Fitting a nanobody to a helix and strand on a transcriptional regulator

The site on this transcriptional regulator posed a mixed chemical problem. A helix and a neighbouring strand offered hydrophobic side chains, but among them lay charges and backbone groups that are costly to bury without a partner. The binder was a nanobody, whose framework carries the loops CDR1, CDR2 and CDR3. Every structure and effect on binding described here came from computation, not experiment.

Target sequence: MPDDQRKVFLDNLVSGTAAHLPLAPGIKVSALHAGDRPGLALQVAREALQTGQLQRVLELRCEHALAFDGCFVYLDAQYALVIWHALPASNSALDKILSRMLSLAGLQALDTSSIR

Starting nanobody: QVQLQESGGGLVQPGGSLRLSCAASGFTFSGYWMYWVRQAPEKGLEWVSTIDPYKGETYYKDSVKGRFTVSRDNAKNTLYLQMNSLKPEDAAQYYCARPSAEFALFGEFAYRGQGTQVTVSS

Folding the sequences together gives this model.
Amino acid sequence: MPDDQRKVFLDNLVSGTAAHLPLAPGIKVSALHAGDRPGLALQVAREALQTGQLQRVLELRCEHALAFDGCFVYLDAQYALVIWHALPASNSALDKILSRMLSLAGLQALDTSSIR
Amino acid sequence: QVQLQESGGGLVQPGGSLRLSCAASGFTFSGYWMYWVRQAPEKGLEWVSTIDPYKGETYYKDSVKGRFTVSRDNAKNTLYLQMNSLKPEDAAQYYCARPSAEFALFGEFAYRGQGTQVTVSS
């Protein structure tokens, strides 16, 4: 029942293989280093951002800081919204981190970790 | 080394106005995203407003849109918050904040000042 593409992506992240998971037009998850730190990034292209989405991300990240601890929010050079998290010590946490990043971005509809 | 000092708070009546200032030093102010956040006794820390250092775009919490205006003066290294039509729910300690370095432009804050108190009497 789990999305095989999501599981393969997460396994590739753990193994250090370059990995990319498209979720929707202009929305993807990828391996991304912040300096020397390997990580997971949810990226929402500027053309895919909805009105108020950036505001909501800022509000949630600030007001629910413990729930989103470890998530870094920024805009890249193309003004895509990026939510980044370092790779955890435990592989079992990766799936939950991705779900948390999607929740922070208001993209729960794209979260395939739930049993349907 | 990084220093932020808020000022301009005070006591106002509902419907009144205040202008907050945040004097910044110890970093290249013009290159940073800057935030206003607040903390009221009944609530934890609350995001109020953010300003983009590059395009100058401004972002506001829904409850303050149309009443508050964030701005910056890079020549004076100063961030401002113009607060109009103040309501009792706006009463809080107000802080300006700078995010942590390089890629953390939003969310958790690395630096903020001691704050300035805004009190709105009903």

Residues were numbered sequentially along each chain, not by an antibody scheme. In the starting model, the nanobody's framework covered the target helix, with W47 against Q55, L58, E59 and C62, and K61 forming salt bridges to E59 and E63. CDR2 reached target Y79, while CDR3 lay along the strand around target V73.

Variant G107R/F109L, set against the starting design, showed a large predicted loss in affinity. In CDR3, G107 had grazed target R61 and F109 had rested on target C62. The variant could not be placed reliably. An arginine near R61 may have been repelled, and leucine may have covered C62 less well, but these effects could not be separated.

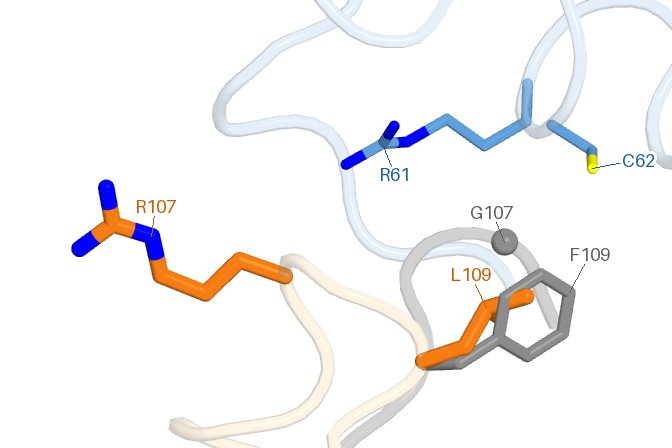
G107R/F109L is laid onto the earlier pose, with old side chains in gray, new ones in orange and target R61 and C62 in blue. These views use one predicted model apiece and draw its polar contacts as dashes; some don't hold up in repeat predictions, and the text doesn't count them.

The computed binding verdict on K55M/E108Y was much worse. K55 in CDR2 had leaned on target Y79 near the like-charged R46, and E108 in CDR3 had brushed target R61. No dependable pose emerged, so any relief of repulsion at position 55 was apparently outweighed.

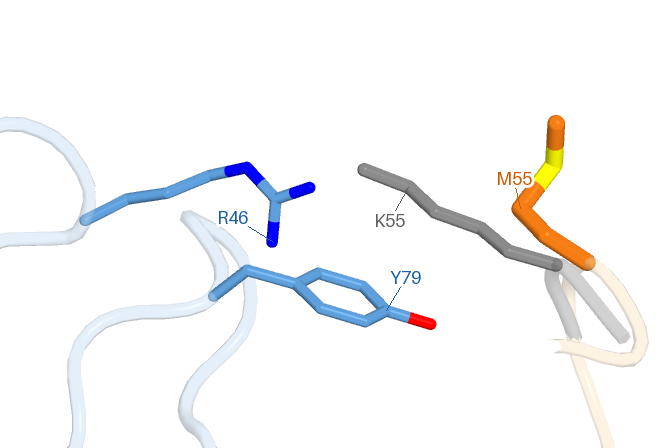
K55M is overlaid on the earlier pose beside target R46 and Y79.

The modelled interaction of Y59E/E108T lost much of its strength against the current lead, still the starting design. Y59 in CDR2 had lain against target L54, a hydrophobic neighbour that would probably suit glutamate poorly. Threonine also removed the negative charge near target R61. The new contacts were too uncertain to read.

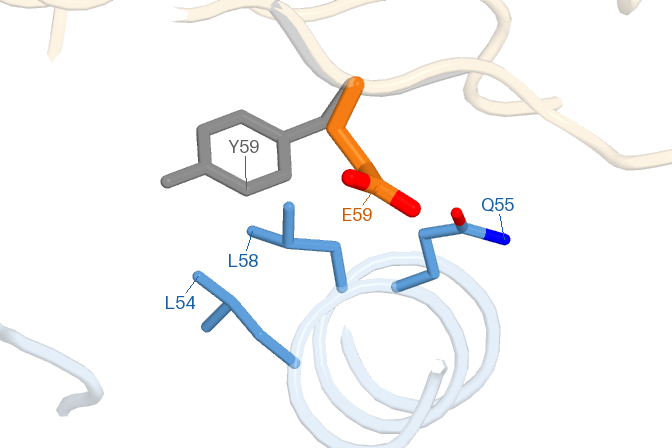
Y59E is overlaid on the earlier pose with target L54, Q55 and L58.

Consider Y59R/G107S, which was predicted to hurt binding badly. It put the opposite charge in place of the tyrosine beside target L54 and gave no trustworthy pose. Lost aromatic packing could explain both results at position 59, although serine may also have restricted a backbone that glycine had left flexible.

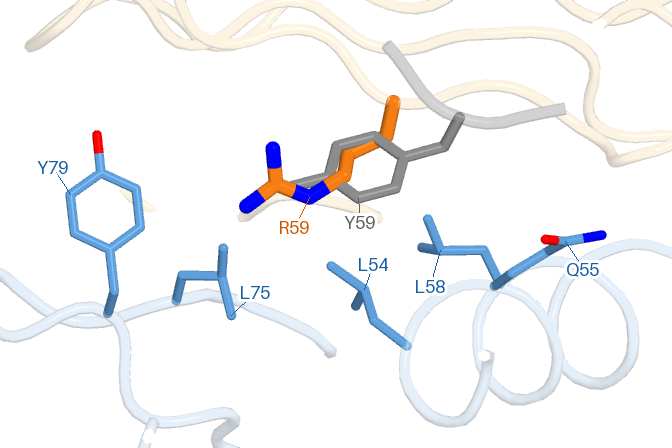
Y59R is shown with target L54, Q55, L58, L75 and Y79.

Variant L105I/F106M brought a gain in predicted affinity and became the current lead. In CDR3, L105 had only skimmed the target strand, while F106 had covered L58, V73, Y74 and L75. Now I105 sat against target L58, V73 and Y74, and M106 reached the helix at L58, R61 and C62. Both made backbone hydrogen bonds with target V73, where only position 106 had before. Isoleucine favors strand geometry and methionine is flexible, so together they may have let the loop fit strand and helix at once. Among other shifts, binder G107 gained a backbone hydrogen bond to target R61, while binder W47 lost one to E63 and binder E57 lost its salt bridge to R46.

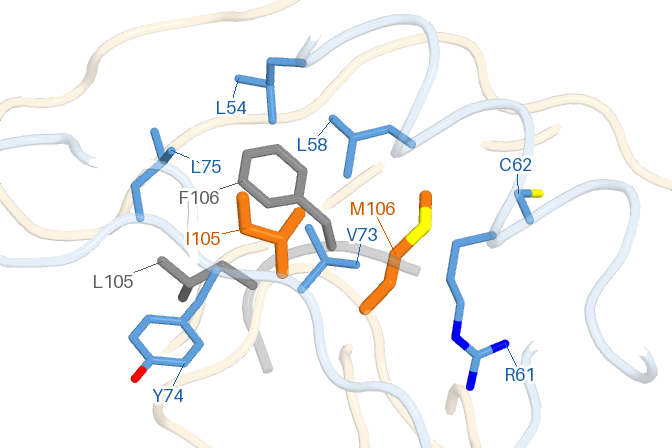
L105I/F106M is shown with target L58, R61, C62, V73, Y74 and L75.

For W33D/K55F, predicted binding worsened sharply. W33 in CDR1 had covered target L75, and binder K55 had contacted target Y79. The variant had no reliable placement, plausibly because a small, charged aspartate could not replace a broad ring against leucine, though phenylalanine may have contributed.

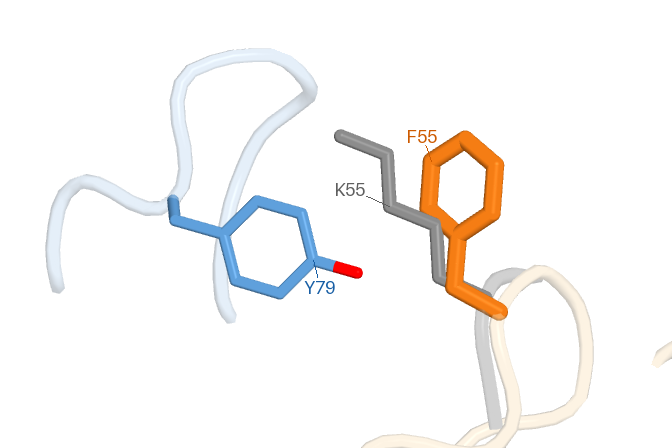
K55F is overlaid on the earlier pose beside target Y79.

The interaction made by F103H/E108P gained predicted strength, and both CDR3 replacements were carried forward. F103 had contacted target A34, F72 and Y74, whereas histidine merely grazed Y74. Proline kept the packing on target G70 and F72 that E108 had made in the current lead, but gave up a salt bridge to R37. Those losses did not explain the gain. Proline may have stiffened the loop helpfully, since binder I105 now reached target L75 and binder W47 recovered its hydrogen bond to E63.

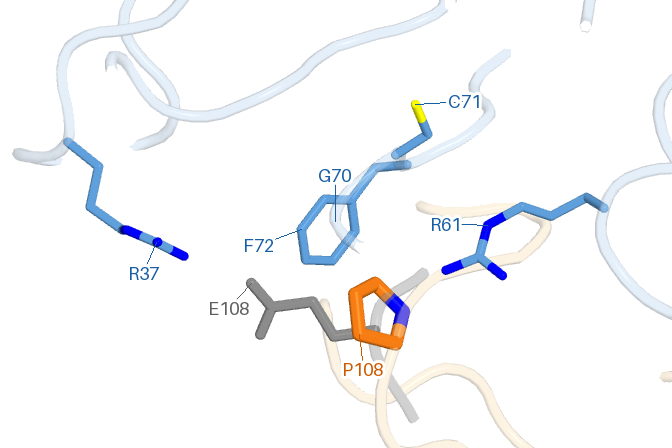
E108P is shown with target R37, R61, G70, C71 and F72.

Take A104L/P108D, which helped modelled binding and became the current lead. A104 in CDR3 had scarcely reached the target strand, but the larger leucine settled against F72. Aspartate kept proline's contact with target F72 and added a salt bridge to R61 and a hydrogen bond to the backbone of G70. Together, these gains presumably outweighed its closeness to the negatively charged target D69 and the loss of binder A101's contact with F72.

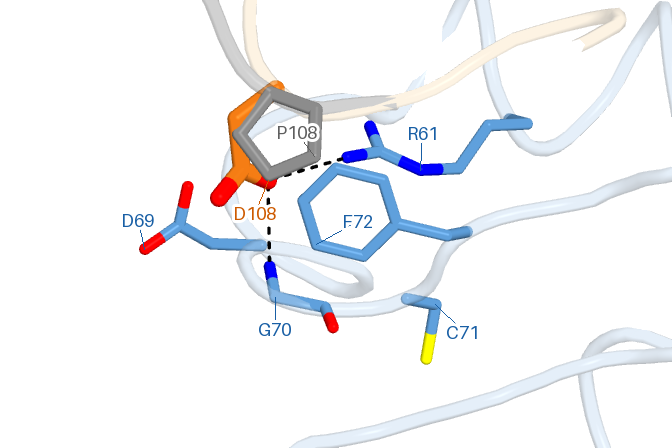
P108D is shown with target R61, D69, G70, C71 and F72.

Variant I105L/D108L suffered a large loss in computed affinity. No convincing pose was found. Leucine at 108 could not reproduce aspartate's polar bonds to target R61 and G70, and leucine at 105 restored the residue that had originally made little contact with the strand.

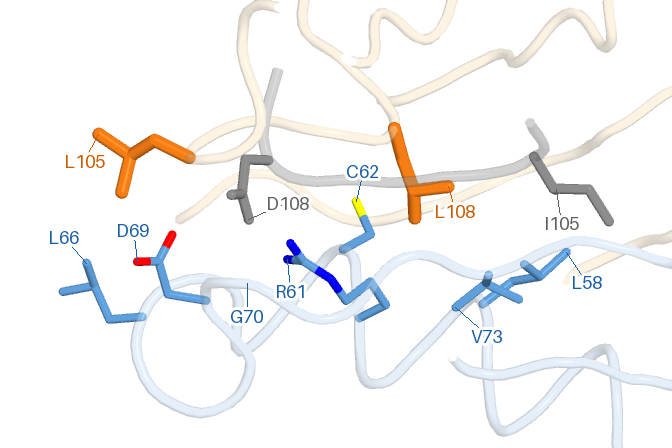
I105L/D108L is overlaid on the earlier pose with target L58, R61, D69, G70 and V73.

The verdict on M106V/D108I was much weaker predicted binding. Valine held none of methionine's contacts with the target helix or V73. Isoleucine only brushed target L58, F72 and V73, without aspartate's salt bridge, and binder I105 lost touch with L58. Short reach and lost charge may both have mattered.

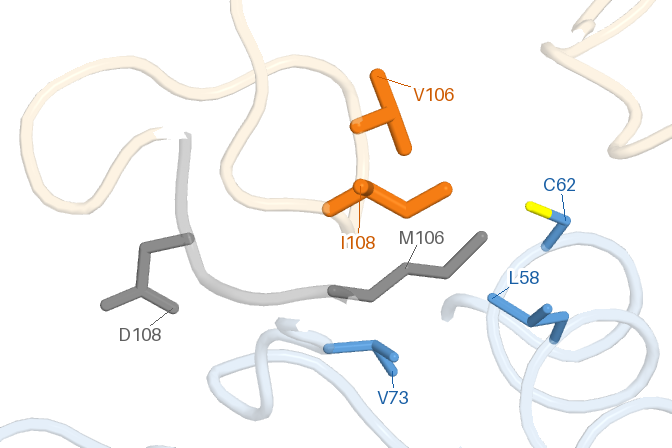
M106V/D108I is shown with target L58, C62 and V73, the old binder overlaid on the new pose.

The modelled interaction of K55R/M106F fell far below that of the current lead. Arginine preserved the contact with target Y79. Phenylalanine retained target R61, C62 and the backbone bond to V73, but lost L58. A rigid ring may have fitted this loop less well than methionine, although such modest changes, with some packing gained elsewhere, hardly explained so large a drop.

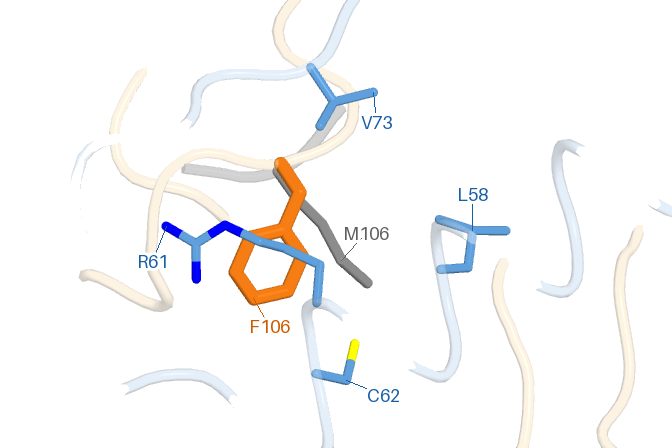
M106F is shown with target L58, R61, C62 and V73.

Next came M106F/D108G, which was expected to hurt binding severely. The pose shifted, neither new residue kept a stable contact, and binder G107 lost its hydrogen bond to target R61. The loop's hold on that arginine, shared by M106, G107 and D108, appeared to have come undone.

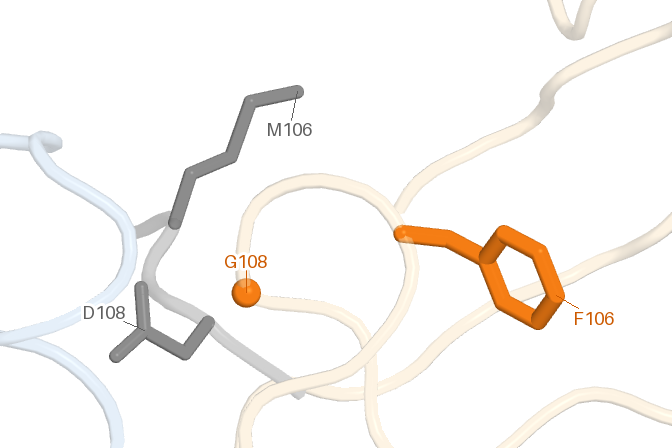
M106F/D108G is shown with the old binder overlaid on the new pose.

Variant L104S/M106F gave a steep loss in predicted affinity. The small, polar serine lost leucine's contact with target F72. Phenylalanine kept target L58 and the backbone bond to V73 but left R61 and C62, again suggesting that it could not span the helix as methionine had. Binder I105 also stopped packing against V73.

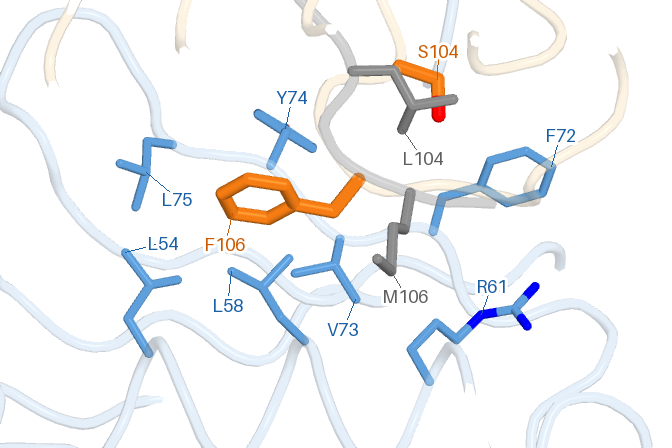
L104S/M106F is shown with target L58, R61, F72, V73, Y74 and L75.

With K55N/I105V in the binder, computed binding worsened greatly. Both side chains became shorter, one where lysine had met target Y79 and the other where isoleucine had bridged L58 and the strand. Valine also favors strands, so bulk may have mattered too, but without a reliable pose the cause stayed open.

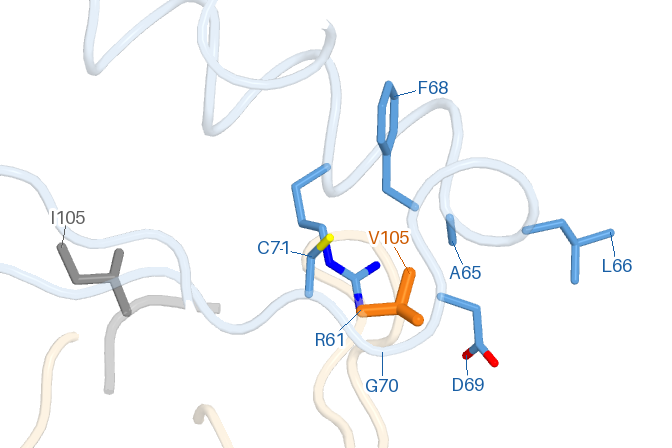
I105V is overlaid on the earlier pose with target R61, A65, L66, F68, D69, G70 and C71.

The interaction made by Y59L/D108N was predicted to be far weaker than the current lead's. Leucine kept tyrosine's contact with target L54 but lost Q55. Asparagine, close to aspartate in shape but neutral, held none of its contacts with target R61, G70 or F72. This suggested a role for the charge, though the replacement was not tested alone.

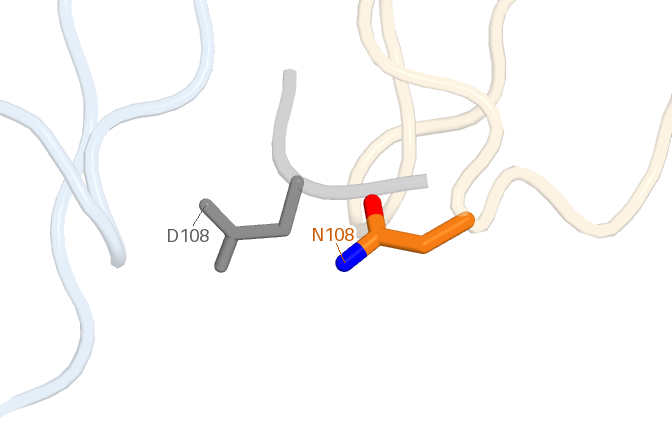
D108N is shown with the old binder overlaid on the new pose.

Consider M106F/D108F, which hurt modelled binding heavily. The nanobody adopted a different pose, and neither ring found a lasting partner in place of the contacts around target R61 and the strand. Extra hydrophobic area apparently could not substitute for fit and polar pairing.

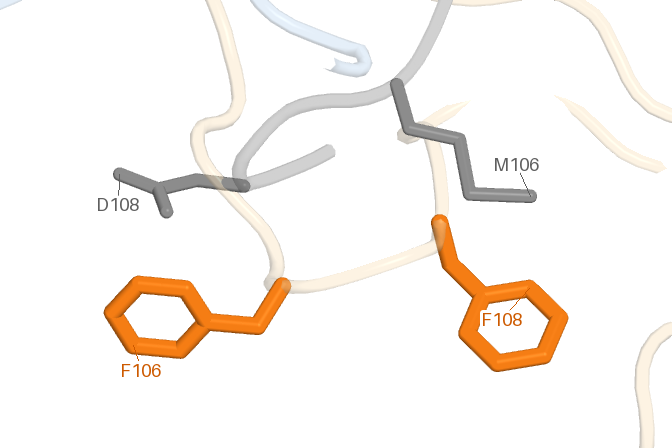
M106F/D108F is shown with the old binder overlaid on the new pose.

Variant K55W/M106F showed a large drop in predicted affinity. Bulky rings replaced the flexible chains that had met target Y79 and the helix, and the complex could not be modelled with confidence. Every return to F106 had fared poorly, though always alongside another replacement.

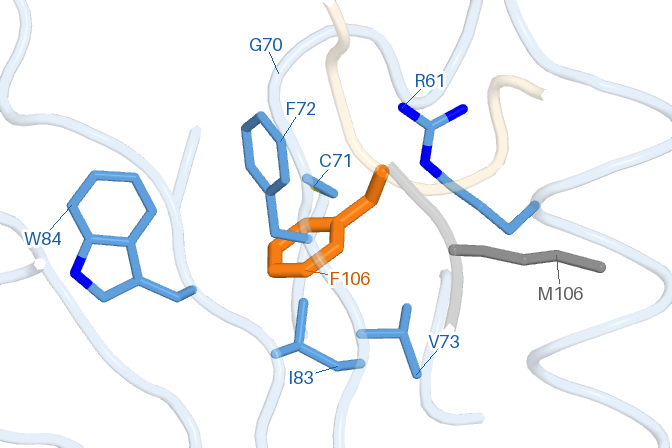
M106F is overlaid on the earlier pose with target R61, G70, C71, F72, V73, I83 and W84.

The best design overall was F103H/A104L/L105I/F106M/E108D, with a confidently modelled interface and far better predicted binding than the start.

Its sequence: QVQLQESGGGLVQPGGSLRLSCAASGFTFSGYWMYWVRQAPEKGLEWVSTIDPYKGETYYKDSVKGRFTVSRDNAKNTLYLQMNSLKPEDAAQYYCARPSAEHLIMGDFAYRGQGTQVTVSS

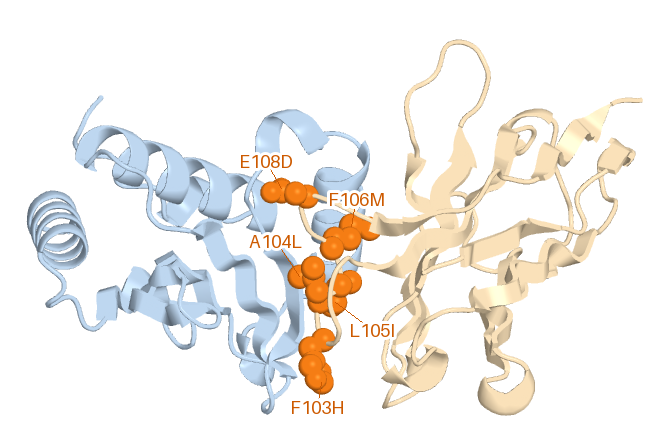
The whole final complex is shown with the target in pale blue, the binder in pale orange and side chains that differ from the start as orange spheres.

The predictions favored a CDR3 that paired its backbone with target V73 while covering both strand and helix. That meant leucine at 104 against target F72, isoleucine at 105 between L58 and the strand, and flexible methionine at 106 across L58, R61 and C62. Glycine at 107 and aspartate at 108 supplied polar partners for target R61. Around this core, binder W47 and Y59 covered the helix, W33 and K55 met target L75 and Y79 respectively, and binder K61 paired with target E59 and E63.

The predictions disfavored charges at binder positions 33 and 59, serine at 104, leucine or valine at 105, phenylalanine or valine at 106, and giving up K55, G107 or D108. Because the replacements came in pairs, these preferences were better supported as a combination than one by one.